Binder design against a Mut7-C RNAse domain-containing protein

The target was the Mut7-C RNAse domain-containing protein from a Candidatus Bathyarchaeota archaeon.

Target sequence: MGDPSFILDGMLGSLARWLRIAGYDSIYYRGLDDNLLLVEIMSFSRIMLTRDRELFQRSQKLGLRSMYLESEEVKVQLSHLKTELGVELSATNSRCPRCNGSLRKTPKADVQDLVPAESFNAFDEFWVCGTCSRAYWKGSHWEKIRETLDST

Starting minibinder: MEKFIEQLRKVLREQGNFSEEQIERLVRLLLSNESVQKVYEEVYKEEFGFTEEELDEYVENPANAMKLAAYFLISLIDKYDLTLEELKRLLEQ

Predicted complex (target, then binder):
Amino acid sequence: MGDPSFILDGMLGSLARWLRIAGYDSIYYRGLDDNLLLVEIMSFSRIMLTRDRELFQRSQKLGLRSMYLESEEVKVQLSHLKTELGVELSATNSRCPRCNGSLRKTPKADVQDLVPAESFNAFDEFWVCGTCSRAYWKGSHWEKIRETLDST
Amino acid sequence: MEKFIEQLRKVLREQGNFSEEQIERLVRLLLSNESVQKVYEEVYKEEFGFTEEELDEYVENPANAMKLAAYFLISLIDKYDLTLEELKRLLEQ
Repeated sequence: MGDPSFILDGMLGSLARWLRIAGYDSIYYRGLDDNLLLVEIMSFSRIMLTRDRELFQRSQKLGLRSMYLESEEVKVQLSHLKTELGVELSATNSRCPRCNGSLRKTPKADVQDLVPAESFNAFDEFWVCGTCSRAYWKGSHWEKIRETLDST
Repeated sequence: MEKFIEQLRKVLREQGNFSEEQIERLVRLLLSNESVQKVYEEVYKEEFGFTEEELDEYVENPANAMKLAAYFLISLIDKYDLTLEELKRLLEQ
């Protein structure tokens, strides 16, 4: 139907950031109560990603969409998701990697106080998260991120 | 209890795809079966940490009552080692 959305358990913080960069709505669940995690999935039709086999089995008993990830390596995890779910992994239309919020392209004049002076002077295009107000730009770290996603 | 049961019916119907007959049987069990009642009590007393008065306040908000009802369903399935489909089949009798 639309793009899938995800909820990730507390062992998958890096994967959550990468999925957000790839444009997918991805909640990183850090709560201690697994039942509340399962309630969230049931209410919002998210795909749960987990490395916890028991939690995975519980989700299957409830008929919820979930995926067990055997590898600790993020690149392997991303490749697995691409294969099993058919998701596209590219750095277009990213979400905020920190908070999952929507990013808006923002005029350079409006971000001067949000970015380090060095970055403000070096770049012309900026994006700001509408939820947490973090600013982003396409520097060398972005190029490495894009290359990683393209190689999966 | 009445506000909880209202939201439990919605969770069962909308999230679990239970039939109306299955819903009514589960509600009857909640009202009459000691083991099912104990699951409900453990959820609000031990997992949520509520007194009866706090529970009454909490469930005045339908979204809160729905969260508690979903938690109850999950807890019931887990405690008796069922799948959702097994529970539904047991309620078809």

All structures and binding effects described here, however plausible, were computed rather than measured.

The first design, A70S, was predicted to roughly match the template, meaning the best design so far, here the starting binder. Alanine in the binder's fifth helix rested against target V39, and serine, only a little larger, did the same. The change was not kept.

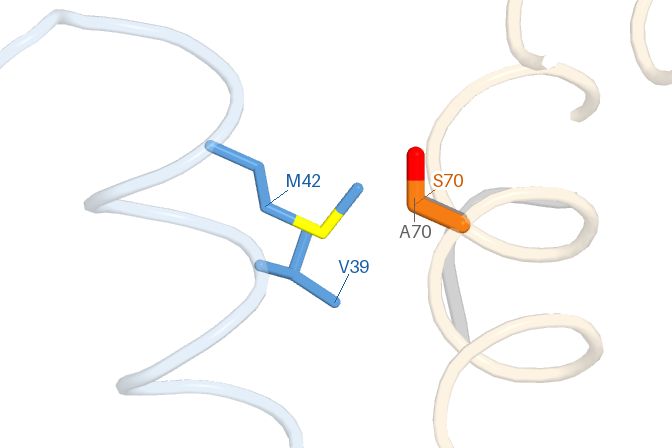
A70S beside target V39 and M42, with the old side chain gray, the new one orange and target residues blue. These views use one predicted model apiece and draw its polar contacts as dashes; the description keeps to bonds found in a majority of the models.

L84W brought a predicted loss in complex formation. In the binder's sixth helix, L84 had packed against target L62 and made a backbone-to-backbone hydrogen bond with target K61. With tryptophan there was no reliable pose, perhaps because so large a ring could not fit where the backbones met.

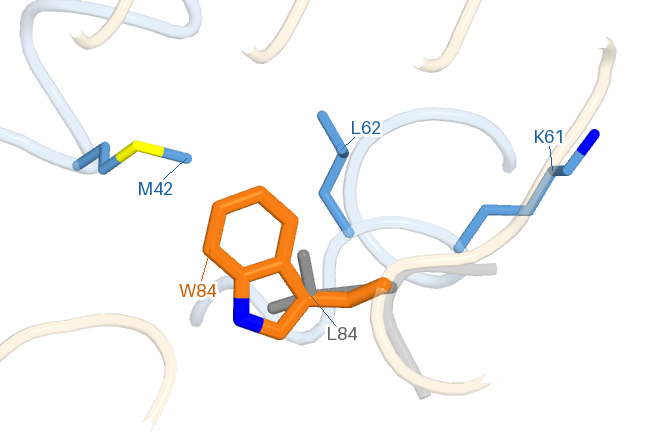
L84W with target M42, K61 and L62.

With F48G+Y71W+I74R+S75D, the modelled grip on the target loosened. Binder Y71 had hydrogen-bonded to target D33, and binder I74 had nestled among target L38, V39, M42 and L62, while the other two positions only grazed the surface. The pose became uncertain. Putting arginine's charge into that hydrophobic patch was a likely cost, though it was not tested alone.

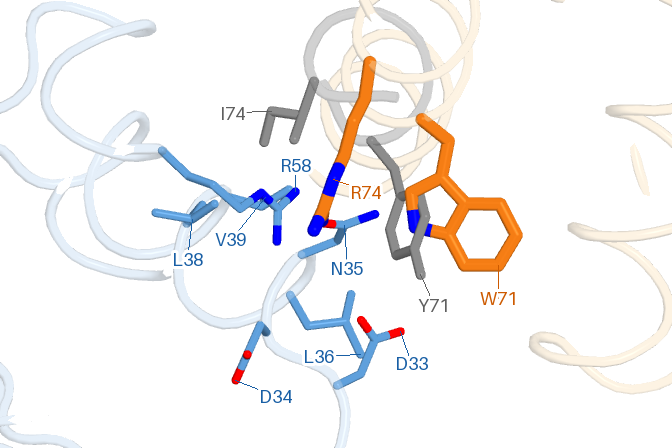
I74R and Y71W laid onto the template's pose, near target D33, N35, L36, L38 and V39.

F48Y+I74Q+T83Q+L84W underperformed the template in the prediction and could not be placed with confidence. It put a polar amide at the binder's hydrophobic position 74, replaced the threonine lying against target K61, and included L84W, already unfavorable by itself.

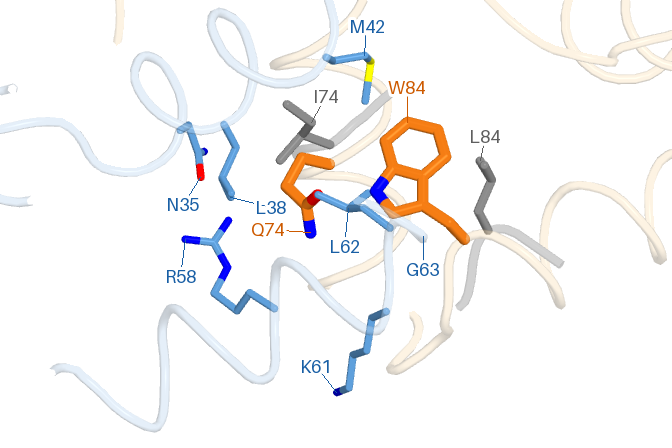
I74Q and L84W laid onto the template's pose, near target L38, M42, K61 and L62.

For K67L, the computed consequence was a loss in binding. The lysine, in the binder's fifth helix, had leaned on target L36. Leucine might seem a natural partner for another leucine, yet no dependable pose emerged, and the old contact did not explain why.

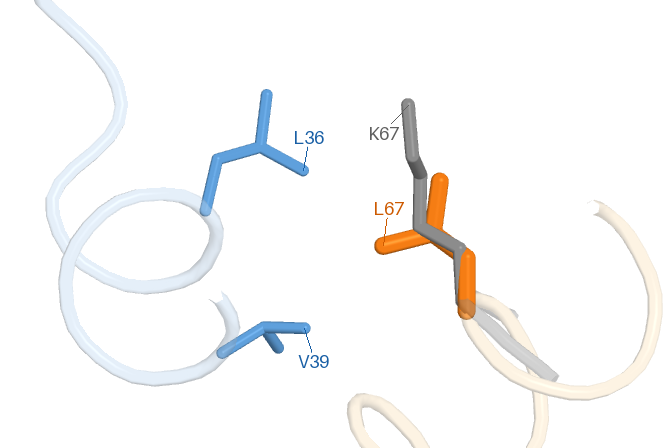
K67L beside target L36 and V39.

The predicted grip of the I74F design also slackened. Isoleucine had fitted among target L38, V39, M42 and L62, whereas phenylalanine left the binder's placement in doubt. Since both are hydrophobic, the site probably selected for size and shape as well.

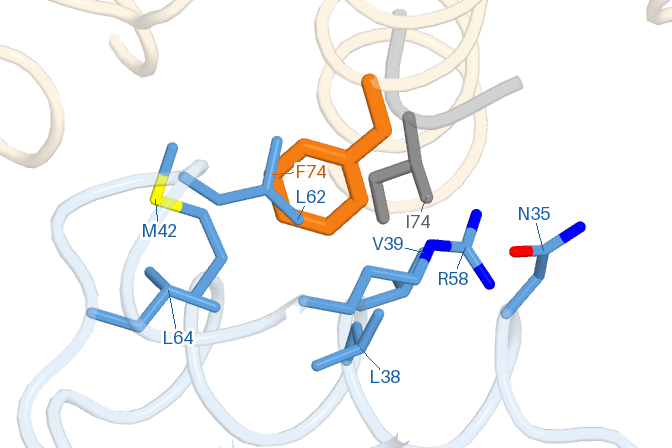
I74F among target L38, V39, M42 and L62.

F48V+A70W+L84W was predicted to fall short of the template, again without a trustworthy pose. Binder F48 had only brushed target L36, but tryptophan at 70 may have crowded target V39, where a methyl group had sufficed. L84W could also have accounted for the loss.

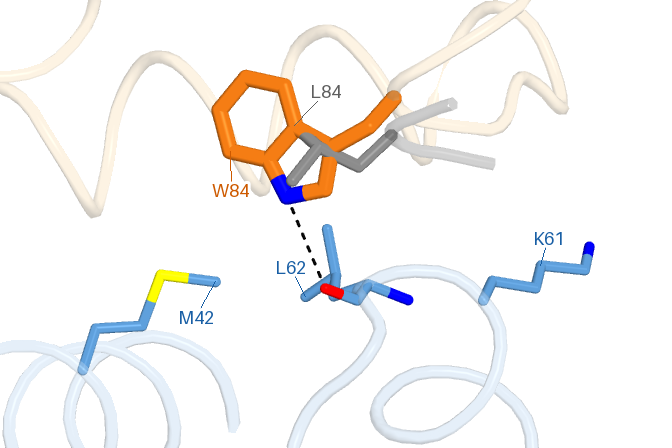
The L84W change of this design, with target M42, K61 and L62.

M66R gave a predicted gain in complex formation and became the template. Neither methionine nor arginine at this fifth-helix position held a steady contact with the target. Elsewhere, Q15 in the binder's first helix acquired a hydrogen bond to the backbone of target M42, so the benefit may have been indirect.

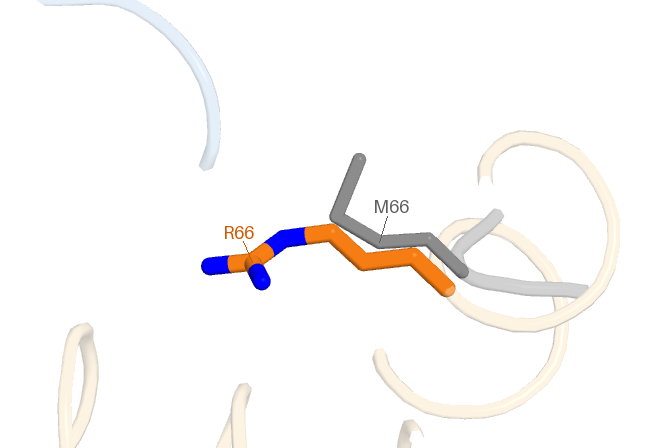
M66R, with no target residue near enough to be drawn.

With L82M, the modelled grip neither tightened nor loosened appreciably, and the template stood. Both side chains, in the loop after the binder's fifth helix, merely skimmed target K61, so there was presumably little to gain or lose.

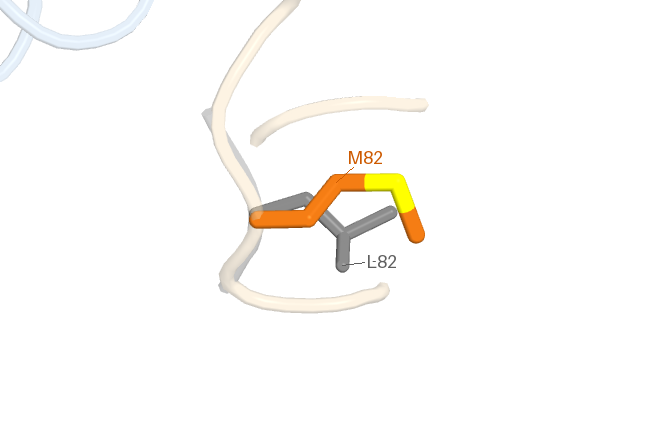
L82M, with no target residue within drawing range.

Q15F+K67G+D81N+L82R underperformed the template in the model. Binder F15 lay against target M42 and L64 but could not make glutamine's hydrogen bond, and binder N81 reduced a salt bridge with target K61 to a hydrogen bond. Positions 67 and 82 stayed marginal, while binder A70 gained contact with target M42. The polar losses may have outweighed the added packing, although glycine could also have weakened the helix.

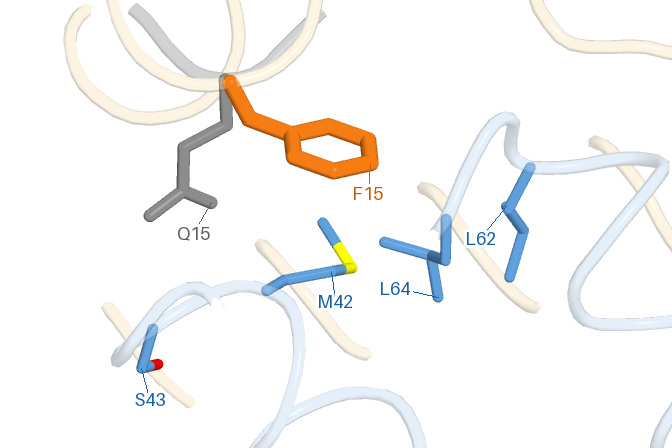
Q15F with target M42, S43, L62 and L64.

K67Q+D81N+T83I+L84F caused a large loss in predicted binding. Binder D81, T83 and L84 had together held target K61 and L62 through a salt bridge, packing and the backbone hydrogen bond. No credible pose remained, plausibly because this stretch lost a charge and gained bulk at once, but no single change could be blamed.

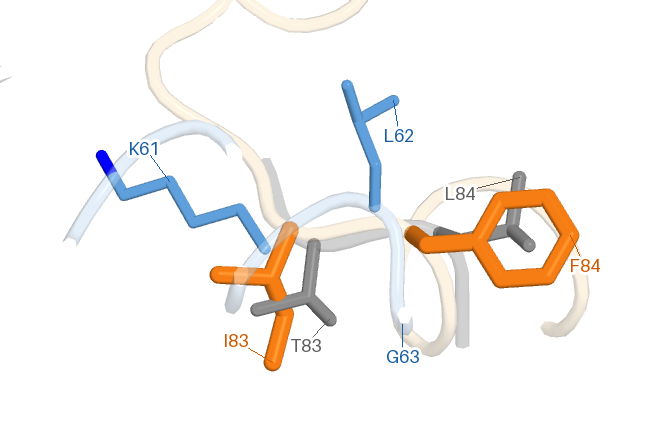
L84F and T83I laid onto the template's pose, beside target K61, L62 and G63.

A70S, now tried alongside R66, tightened the predicted grip and was carried forward. Serine sat against target V39 just as alanine had, so the contacts did not explain the gain. The same change had been neutral in the starting binder, suggesting that its value depended on the surrounding sequence.

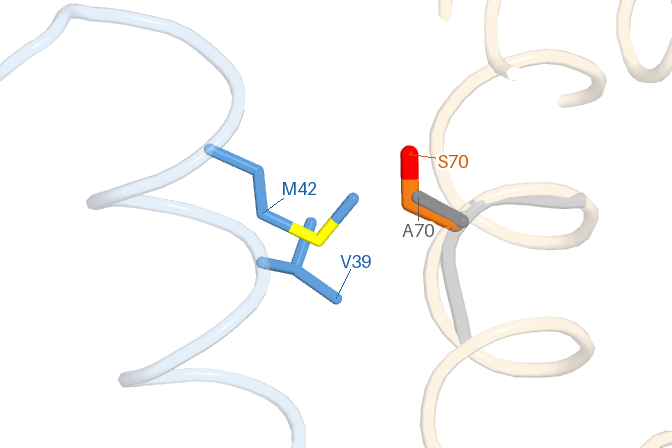
A70S with target V39 and M42.

D78E came out about level with the template in the prediction and was not kept. Either acid in the binder's fifth helix formed the salt bridge with target R58. Elsewhere, binder V11 reached target M42, binder R66 engaged target S43, and binder E47 no longer sat near the like charge of target D33. Against that, binder Q15 and Y71 lost their hydrogen bonds, and the shifts may have cancelled out.

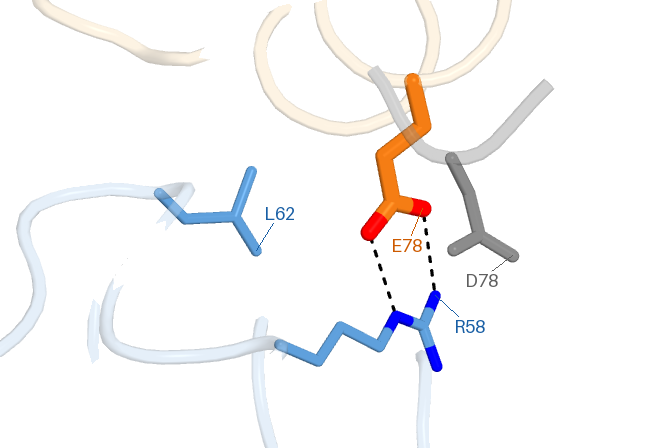
D78E beside target R58 and L62.

For Q15M+S70Y+Y71W+I74F, the computed loss in complex formation was large, and the pose was unresolved. The design removed the side chains that had hydrogen-bonded to the target's M42 backbone and to its D33, and enlarged binder positions 70, 71 and 74, all of which had touched target V39. Overcrowding seemed likely, and I74F had already been unfavorable alone.

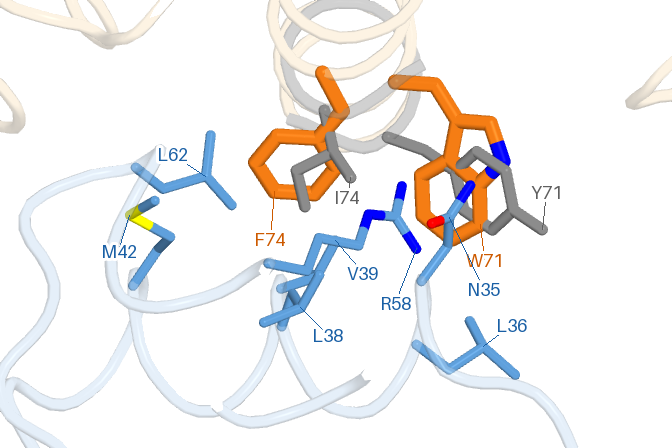
I74F and Y71W with target N35, L36, L38, V39, M42 and L62.

The modelled grip tightened with G16L+E46K+A63D+L84M, which became the template. Binder positions 16 and 63 had lacked steady contacts; now L16, in the first helix, packed against target M42, and D63, in the fifth, against target F44. Binder K46 stayed clear of the interface, while flexible M84 preserved leucine's contacts with target K61 and L62. Binder V11 also reached target M42, binder Q15 left it to hydrogen-bond with target S45, and the backbone of binder R66 bonded to target S43, although binder Y71 stopped packing against target D33. Broader coverage of target residues 42 to 45 probably helped, but the changes were not separated.

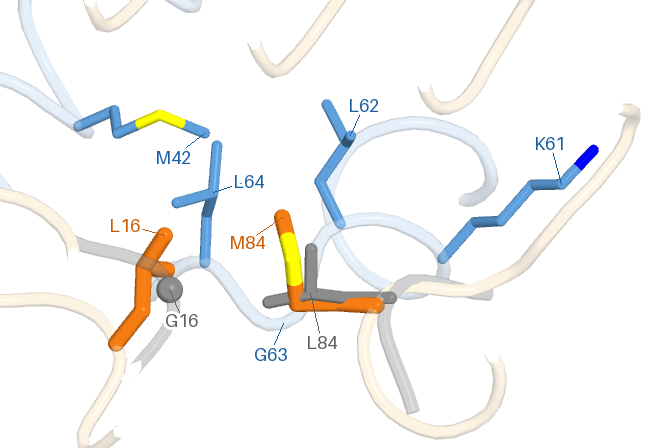
L84M and G16L with target M42, K61, L62 and L64.

R66Q was predicted to underperform this template. By now the arginine lay along target S43 and F44, with its backbone hydrogen-bonded to S43, whereas glutamine scarcely reached S43. Binder L16 also lost target M42, and binder K67 lost target F44, suggesting that the long arginine helped seat this whole edge of the interface.

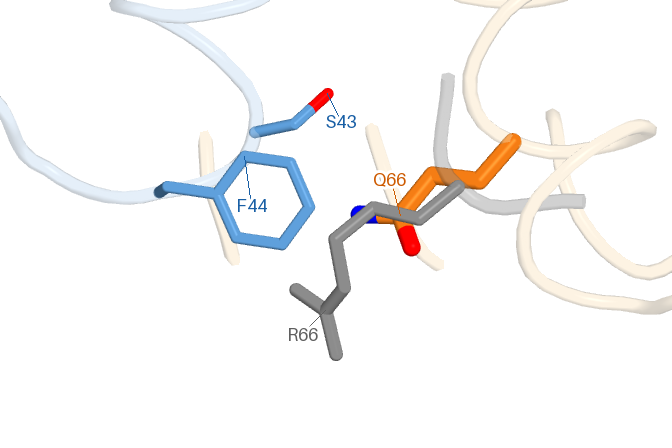
R66Q beside target S43 and F44.

N17G+Q22R+L87F produced a predicted gain in binding and was kept. None of these binder positions, in a loop, the second helix and the sixth helix respectively, touched the target steadily before or after. Binder Y71 regained its packing against target D33. An adjustment within the binder's own fold was possible, but the contacts left the cause open.

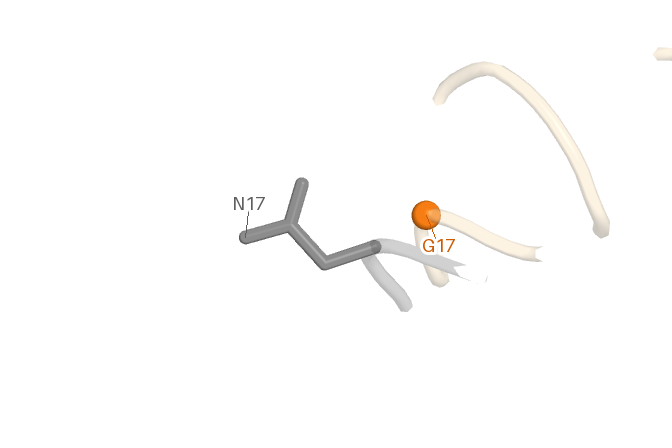
N17G, with no target residue close enough to be shown.

That design was the best overall, and its predicted binding was far better than the starting binder's, with a confidently modelled interface. It carried G16L+N17G+Q22R+E46K+A63D+M66R+A70S+L84M+L87F.

Final sequence: MEKFIEQLRKVLREQLGFSEERIERLVRLLLSNESVQKVYEEVYKKEFGFTEEELDEYVENPDNARKLASYFLISLIDKYDLTMEEFKRLLEQ

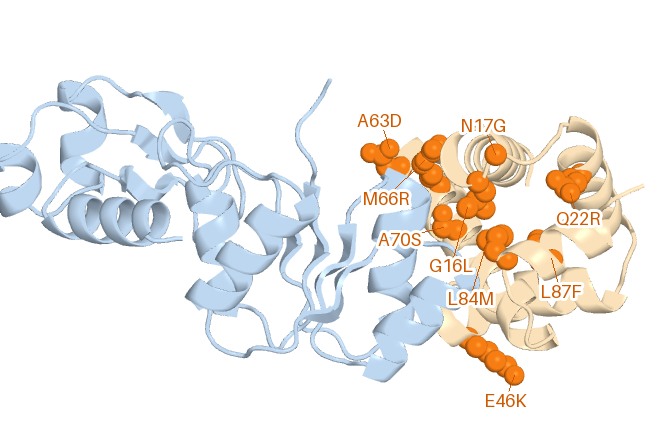
The whole final complex, with the target pale blue, the binder pale orange and side chains that differ from the start as orange spheres.

Overall, the predictions favored a binder whose fifth helix covered the target's hydrophobic L38, V39, M42 and L62, with isoleucine at binder position 74, supported by L73 and I77. Position 70 suited a small residue, ultimately a serine hydrogen-bonded to target S43, and tyrosine at 71 bonded to target D33 and N35. On one side, binder acids at 78 and 81 paired with target R58 and K61, either acid serving at 78, and leucine or methionine at 84 allowed the backbone bond to target K61. On the other, the favored design had hydrophobic binder V11 and L16 on target M42, polar binder Q15 at target S45, and arginine at 66 along target S43 and F44. The predictions argued against phenylalanine at binder position 74, tryptophan at 84, leucine at 67 and glutamine at 66. Less certainly, because these appeared only in combinations, they also disfavored polar or charged residues at 74, large aromatics at 70, tryptophan at 71 and loss of the acid at 81.